# Designing a nanobody against a Phyllobacteriaceae DUF6894 protein

The starting design was a 123-residue nanobody that laid all three CDR loops across the strands and an acidic helix of its target, a DUF6894 domain-containing protein from Phyllobacteriaceae. All structures and binding outcomes here were computed, and none came from an assay.

Target sequence: MPTFSFMYLDCDDVEQEIKGIEFPTPEAARAEALRSAKDLYDEAVEAGQQPSGWAVRVRDKDGKQICEISFDDVKGMAVASPL

Starting nanobody: EVQLVESGGGLVKPGGSLRLSCAASGFTGRFYYLAWFRQAPGKEREFVSAIRRRGRTYYADSVKGRFTISRDNAKNSLYLQMNSLRAEDTAVYYCARIDGFVSYRYLGTYAYWGQGTLVTVSS

The two are predicted to dock like this:
């Protein structure tokens, strides 16, 4: 099964990188990145923060970028599915 | 090094209560959540409950209203208060840390697991 890395960014700095996450397709990885970003945004807002500059970036095992989802991209979205 | 150690399992009668504990150490990074899973004999490991670093909680439908997840950041500890226990709650309970906010359904090398603690609910 294909593997992907998820990077959690703060103003272009990679704060944390998680490698080896398996998804059947790049499209599945992008969908989860969107859900993950919405989760982070909602948590930050609940804590009274304005999470400007945060993003979730996804790359495949070869380093090809699949997507980058900024918190501005998820700001007005409906609540994502739970974990 | 990363460690998760569960405790508090035991034998309890139906309707009883237990509190599980998990001591967590050696972790870094602020994008993660902590969780409890369980595995009954002959079954796959299943999700029980999760808690984010800032306190948002999630529960499997089968345990909602009976189980309460909590954490103590000062002690680096995770807890599961289990009330109104039933025979179907009998399982080995595992503490887990999942790095990132990726759903537990996509588990891989990013998840860390404890050794488990046995809970037996029996007359």
């Amino acid at each position: 099964m294909p593997t992907f890395s998820f990077m959690y960014l703060d103003c272009d700095d990679v704060e944390q990188e998680i490698k080896g996450i398996e998804f059947p397709t790049p499209e599945a990885a992008r969908a989860e990145a969107l859900r993950s970003a919405k989760d982070l945004y909602d948590e930050a807002v609940e804590a009274g923060q304005q999470p400007s500059g945060w993003a979730v970036r996804v790359r495949d095992k070869d380093g090809k970028q699949i997507c980058e989802i900024s918190f501005d991209d998820v700001k007005g979205m409906a609540v994502a599915s739970p974990l | 090094e990363v460690q998760l150690v569960e405790s508090g399992g035991g034998l309890v009668k139906p309707g009883g209560s237990l509190r599980l504990s998990c001591a967590a150490s050696g972790f870094t990074g602020r994008f993660y959540y902590l969780a409890w899973f369980r595995q009954a004999p002959g079954k796959e490991r299943e999700f029980v409950s999760a808690i984010r670093r800032r306190g948002r909680t999630y529960y499997a439908d089968s345990v909602k209203g009976r189980f309460t997840i909590s954490r103590d950041n000062a002690k680096n500890s995770l807890y599961l208060q289990m009330n109104s226990l039933r025979a179907e709650d009998t399982a080995v309970y595992y503490c887990a840390r999942i790095d990132g906010f990726v759903s537990y359904r996509y588990l891989g090398t990013y998840a860390y697991w404890g050794q488990g603690t046995l809970v037996t609910v029996s007359s």

Residues were numbered sequentially along each chain, without an antibody scheme. In CDR1, R30 formed salt bridges with target D10 and E15, while F31 lay against target Y8, E15, Q16 and L40. The CDR2 arginines faced the helix at target D39, E43 and E46. In CDR3, the F101 backbone hydrogen-bonded to target Y8 and R35, and V102 met target F6, I21 and E32. Binder Y33, Y58 and Y104 gathered around the target's C-terminal L83.

Each trial added mutations to the template, meaning the best nanobody up to that point.

## Trial 1

Per the model, R30->K with Y58->L probably lowered affinity sharply. In the template, R30 had paired with target D10 and E15 and leaned on W54, while Y58 touched target L83. The variant could not be placed reliably, so its contacts offered no explanation.

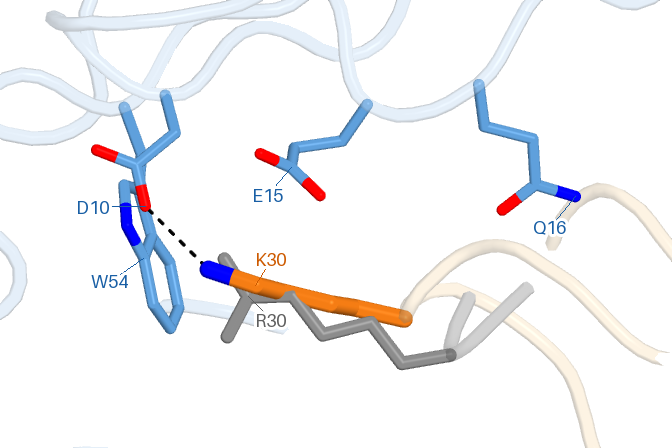
R30->K beside target D10, E15, Q16 and W54, with the old side chain gray, the new one orange and target residues blue. Each close-up shows one of several predicted models, with close polar atoms joined by dashes; the text follows the consensus of the predictions, so the two can differ.

## Trial 2

Carrying R52->A and Y104->F, the binder was predicted to roughly match the template, which was kept. A52 still touched target E43 but lost the arginine's bonds to D39. F104 retained target L83 and added a backbone hydrogen bond with P82, while binder Y33 bonded to target D39. Gains and losses may have cancelled.

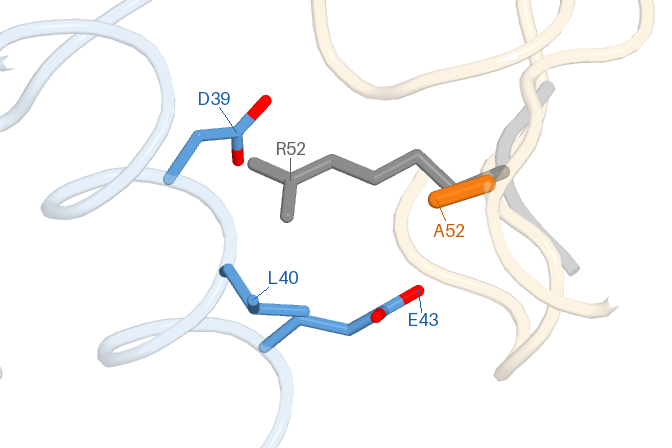
R52->A beside target D39, L40 and E43.

## Trial 3

Next to the template, the variant with R52->N and F101->I was predicted to bind far worse. No dependable pose emerged. Neutral asparagine could not reproduce the salt bridge to target D39, and branched isoleucine may have fitted poorly where the ring had met target D39, L40 and E43.

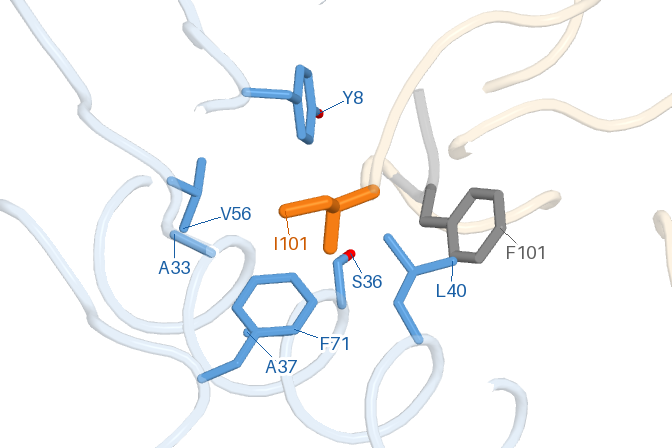
F101->I among target residues including Y8, S36 and L40.

## Trial 4

R30->K with Y110->N had the advantage in predicted binding, and this variant became the template. K30 traded the arginine's salt bridges for a backbone hydrogen bond to target Q16. N110 kept target I21 but released I18. Binder T109 gained a backbone hydrogen bond with target G20, and Y106 reached target P24. The smaller residue at 110 may have let CDR3 settle against the strand, although neither mutation was tested alone.

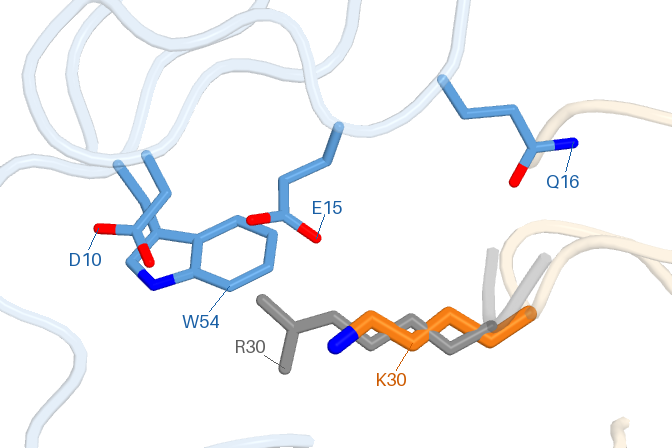
R30->K with target D10, E15, Q16 and W54.

## Trial 5

The model indicated that K30->R with G100->S probably reduced affinity greatly. R30 regained a salt bridge to target E15, and S100 only grazed target Q16 and I18. Neighbouring binder F101 repacked and lost its backbone hydrogen bonds to target Y8 and R35, suggesting that glycine had allowed the loop shape those bonds needed.

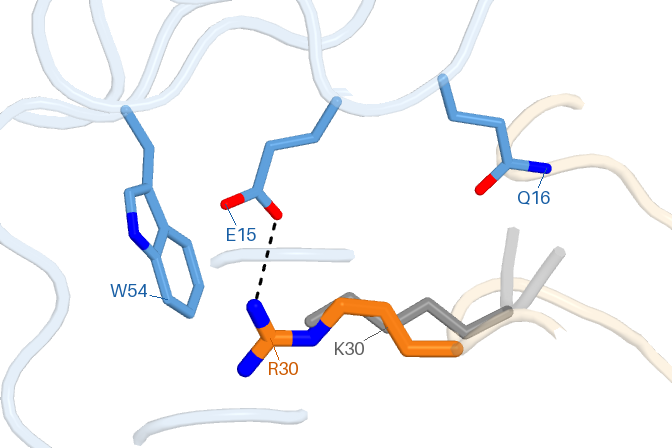
K30->R near target E15, Q16 and W54.

## Trial 6

With F101->M and N110->Y, the binder formed a weaker modelled interaction than the template did. M101 preserved the backbone bonds to target Y8 and R35, though not to S36. Y110 touched target I18 in place of I21, and the contacts with target G20 and P24 gained in trial 4 disappeared. Either change could have contributed.

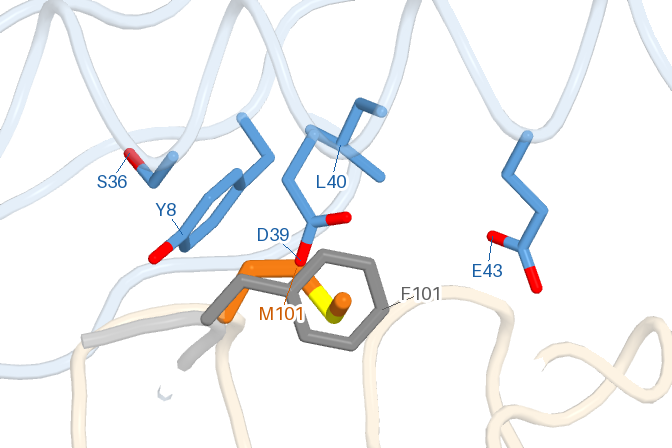
F101->M amid target Y8, S36, D39, L40 and E43.

## Trial 7

Compared with the template, the G29->H and K30->L variant was expected to bind much less well. G29 had skimmed target Q16, to which the K30 backbone bonded. Added bulk and a lost positive charge may have suited this acidic edge poorly, but there was no trustworthy pose to check.

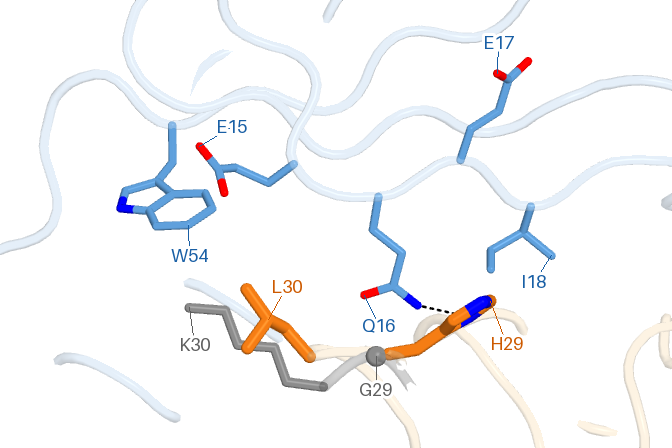
G29->H and K30->L near target E15, Q16, E17, I18 and W54.

## Trial 8

For F31->W, Y58->V, G100->M and G108->S together, predicted binding heavily favored the template. F31 had nestled among target Y8, Q16, L40 and W54, with binder G100 also near target Y8. Enlarging both could have crowded that area, though the variant's placement remained uncertain.

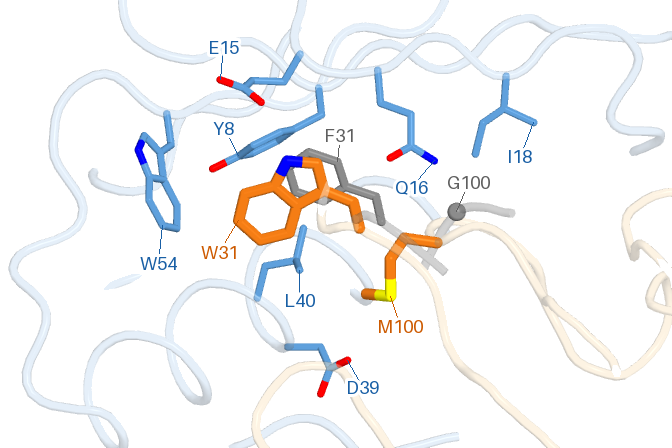
F31->W and G100->M with target residues including Y8, Q16, I18, L40 and W54.

## Trial 9

According to the model, F31->Y, Y33->F, R56->E and Y106->F probably cut affinity steeply. No reliable complex was obtained. The aromatic swaps added or removed hydroxyls on rings that had touched the target. E56 put a negative charge where arginine had lain near target D39 and E46, making repulsion one plausible cause.

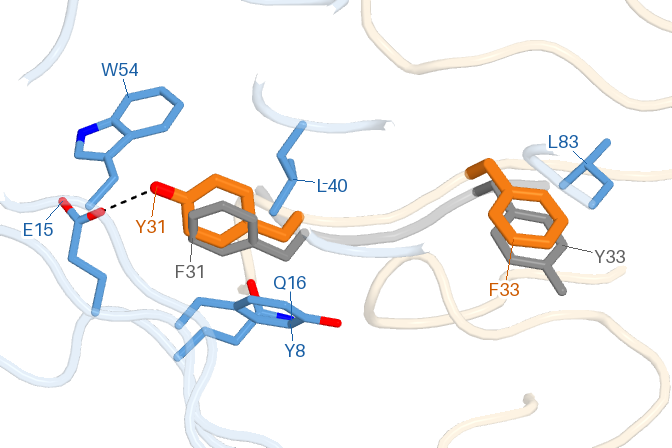
F31->Y and Y33->F with target residues including Y8, L40, W54 and L83.

## Trial 10

Bearing Y58->K and G100->I, the binder made a weaker predicted interaction than the template. K58 formed a salt bridge with target D39 and a hydrogen bond to S81, and I100 rested on target Y8, Q16 and I18. As in trial 5, however, binder F101 lost its backbone bonds to target Y8 and R35, which apparently outweighed the new contacts.

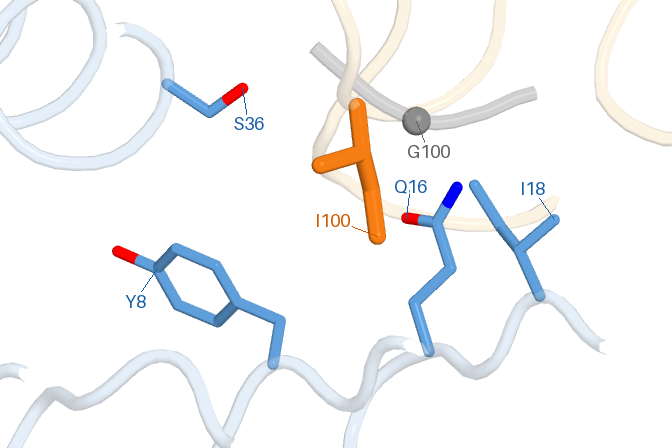
G100->I beside target Y8, Q16, I18 and S36.

## Trial 11

Relative to the template, the A50->V and L107->K variant was computed to bind far worse. A50 had only brushed target L83, as L107 had target E22. These marginal contacts did not explain so large a loss, and the variant had no convincing pose.

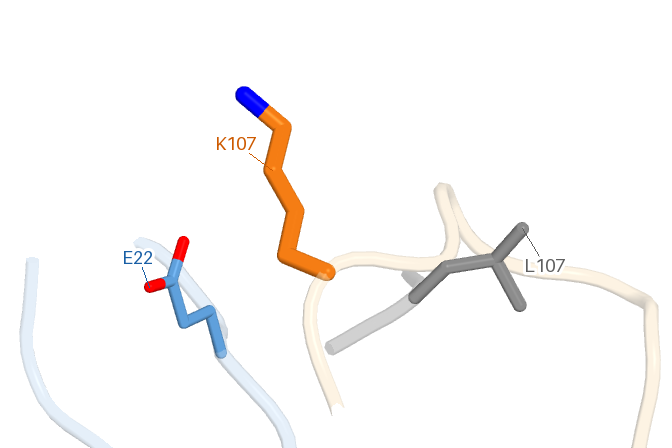
L107->K near target E22.

## Trial 12

Setting R52->N, Y58->L, V102->I and N110->L against the template gave the template a large predicted advantage. The mutations removed the charge that had paired with target D39 and E43 and altered side chains resting on target F6, I21, P82 and L83. Without a credible pose, the loss could not be traced to any one change.

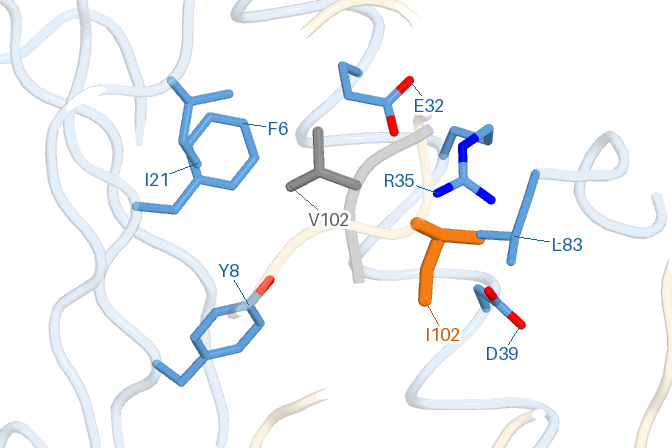
V102->I, with the variant laid onto the earlier design's pose, near target residues including F6, I21 and E32.

## Trial 13

Per the model, G29->S, R52->N, Y58->L and G108->Y probably weakened binding severely. The variant's position was unresolved. It gave up the R52 salt bridges, the ring against target P82 and L83, and flexible glycines at the rim. R52->N had again accompanied a large loss, but always alongside other mutations.

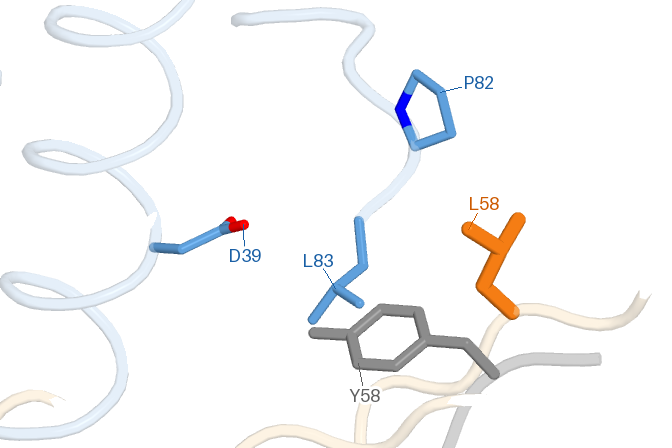
Y58->L beside target D39, P82 and L83.

## Trial 14

Carrying Y58->L and Y104->F, the binder formed a far stronger predicted interaction and became the template. L58 kept target P82 and released L83. F104 covered both and made a backbone-to-backbone hydrogen bond with P82. Binder Y33 shifted onto target P82 and bonded to D39, while contacts with target G20 and P24 lapsed.

Nonpolar side chains plausibly suited the proline and leucine of the target's tail. Yet Y104->F had been part of a tie and Y58->L part of several large losses, so the benefit seemed to depend on context.

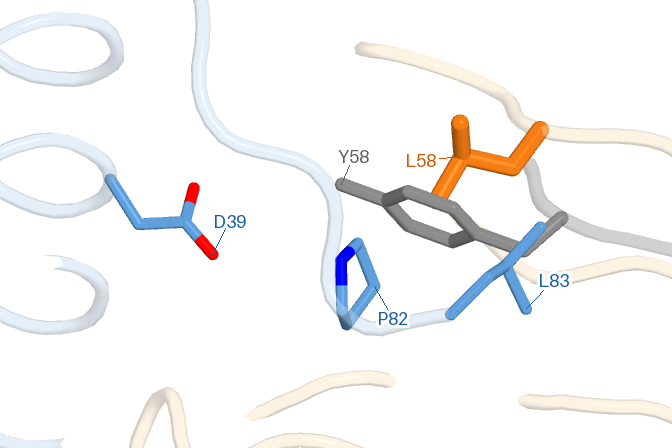
Y58->L with target D39, P82 and L83.

## Trial 15

Next to the template, the V102->P and F104->W variant was modelled as binding far worse. P102 left the patch at target F6 and I21 for D39 and P82, and binder F101 moved onto that patch, losing its backbone bond to target R35. W104 kept only target L83. Proline's rigidity or tryptophan's bulk may have reshaped the loop.

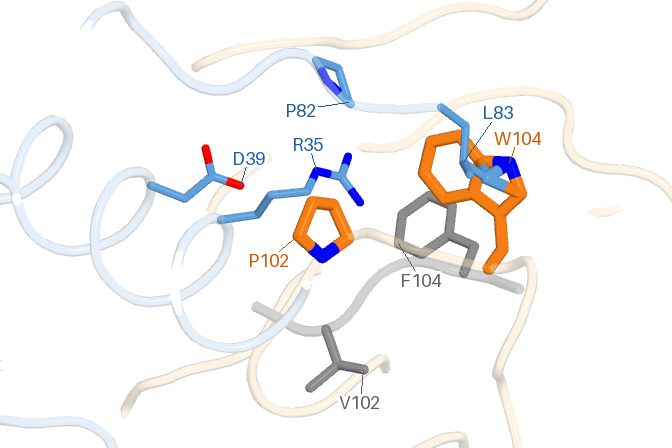
V102->P and F104->W, with the old binder laid onto the new pose, near target R35, D39, P82 and L83.

## Trial 16

For R52->A, R53->Y, R54->K and V102->I, the predicted advantage went to the variant, which became the template. A52 surrendered salt bridges to target D39 and E46, but binder G55 and R56 gained backbone bonds to target E43, and R56 also bonded to the backbone of target D39. Where R53 had hardly reached the target, Y53 lay on target L40 and E43 and hydrogen-bonded to Q49. K54 also reached target Q49, and I102 added target I18 to the valine's contacts. A closer fit along the helix and fuller hydrophobic packing may both have helped.

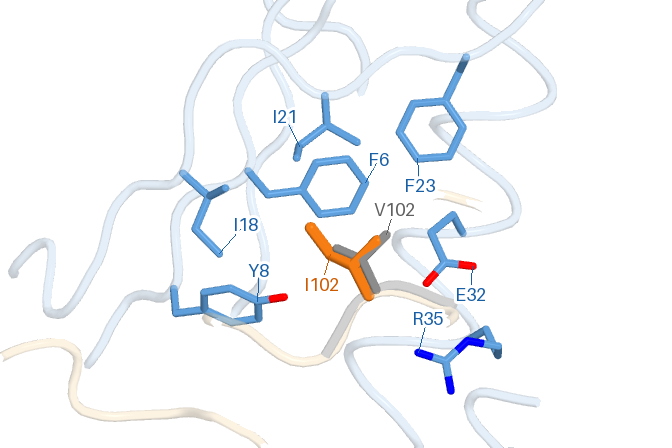
V102->I among target residues including F6, I18, I21 and E32.

## Trial 17

By the model's estimate, D99->T with Y106->N probably lowered affinity greatly. T99 kept target I18 and added Q16, whereas N106 held target F23 but lost E32. Farther away, binder Y53 and K54 lost contacts with target Q49. Asparagine may have been too small to cover the surface that tyrosine had spanned.

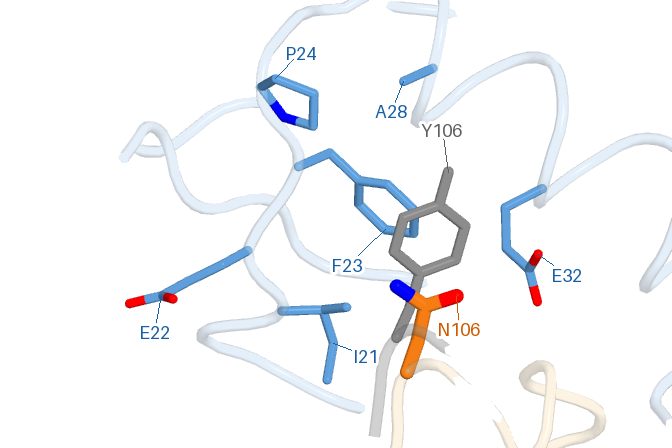
Y106->N near target residues including F23, P24 and E32.

## Trial 18

With D99->T, G100->F, S103->E and F104->W, the computed interaction was far weaker than the template's. S103 had hydrogen-bonded to target E32 and R35, so glutamate there risked repelling E32, while F100 replaced a flexible glycine with a large ring. No well-defined pose was available to test either idea.

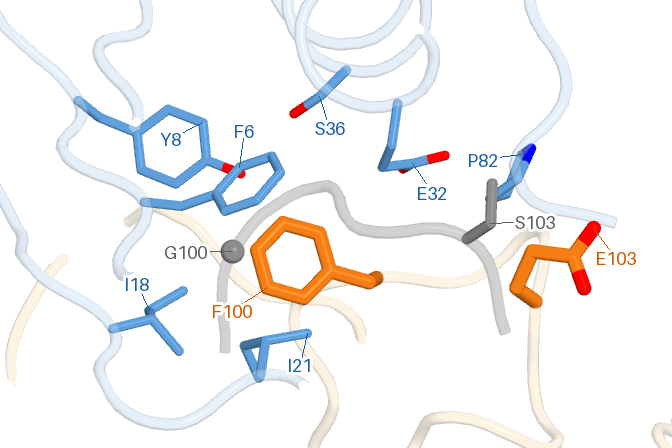
G100->F and S103->E, with the variant laid onto the earlier design's pose, near target residues including Y8, I18 and E32.

## Trial 19

Against the template, the S103->I and R105->H variant was predicted to bind far worse. I103 kept its backbone bond to target E32 but replaced the hydroxyl's hydrogen bonds to E32 and R35 with packing. H105 lost the arginine's bond to the backbone of target L83 and found no lasting partner. Both polar losses may have mattered.

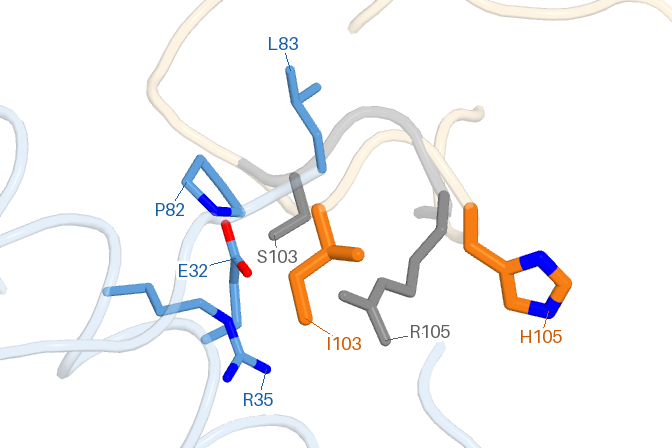
S103->I and R105->H with target E32, R35, P82 and L83.

## What the predictions favored

The best design came from trial 16 and was predicted to bind far better than the start, with a confidently modelled interface. It carried R30->K, R52->A, R53->Y, R54->K, Y58->L, V102->I, Y104->F and Y110->N.

Final nanobody: EVQLVESGGGLVKPGGSLRLSCAASGFTGKFYYLAWFRQAPGKEREFVSAIAYKGRTLYADSVKGRFTISRDNAKNSLYLQMNSLRAEDTAVYYCARIDGFISFRYLGTNAYWGQGTLVTVSS

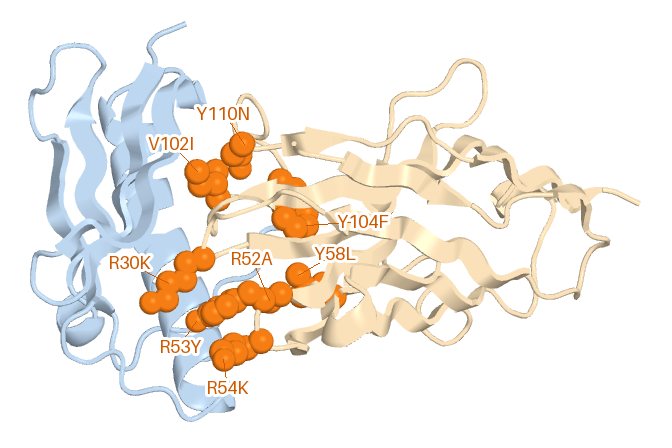
The whole final complex, with the target pale blue, the binder pale orange and side chains that differ from the start as orange spheres.

Because mutations always came in groups, preferences at single positions remained inferences. CDR3 carried much of the interface. There the predictions favored glycine at 100, the F101 backbone bonded to target Y8, R35 and S36, and a branched hydrophobe at 102 against target F6, I18 and I21. They also favored a small hydroxyl side chain at 103 for target E32 and R35, an aromatic ring at 106 over target F23 and E32, and a compact residue at 110.

The target's P82 and L83 tail was best held by binder Y33, F47, L58 and F104, with R105 bonding to its backbone. Along the acidic helix, the preferred CDR2 combined tyrosine at 53, backbone hydrogen bonds to target E43, and R56 paired with target D39 and E43, an arrangement in which alanine sufficed at 52. In CDR1, the predictions favored lysine at 30 near target E15 and phenylalanine at 31 against target Y8, L40 and W54.

They disfavored variants that replaced binder G100, put proline at 102 or tryptophan at 104, brought acidic side chains near the target's carboxylates, or traded the hydrogen bonds of binder 101 and 103 for extra packing.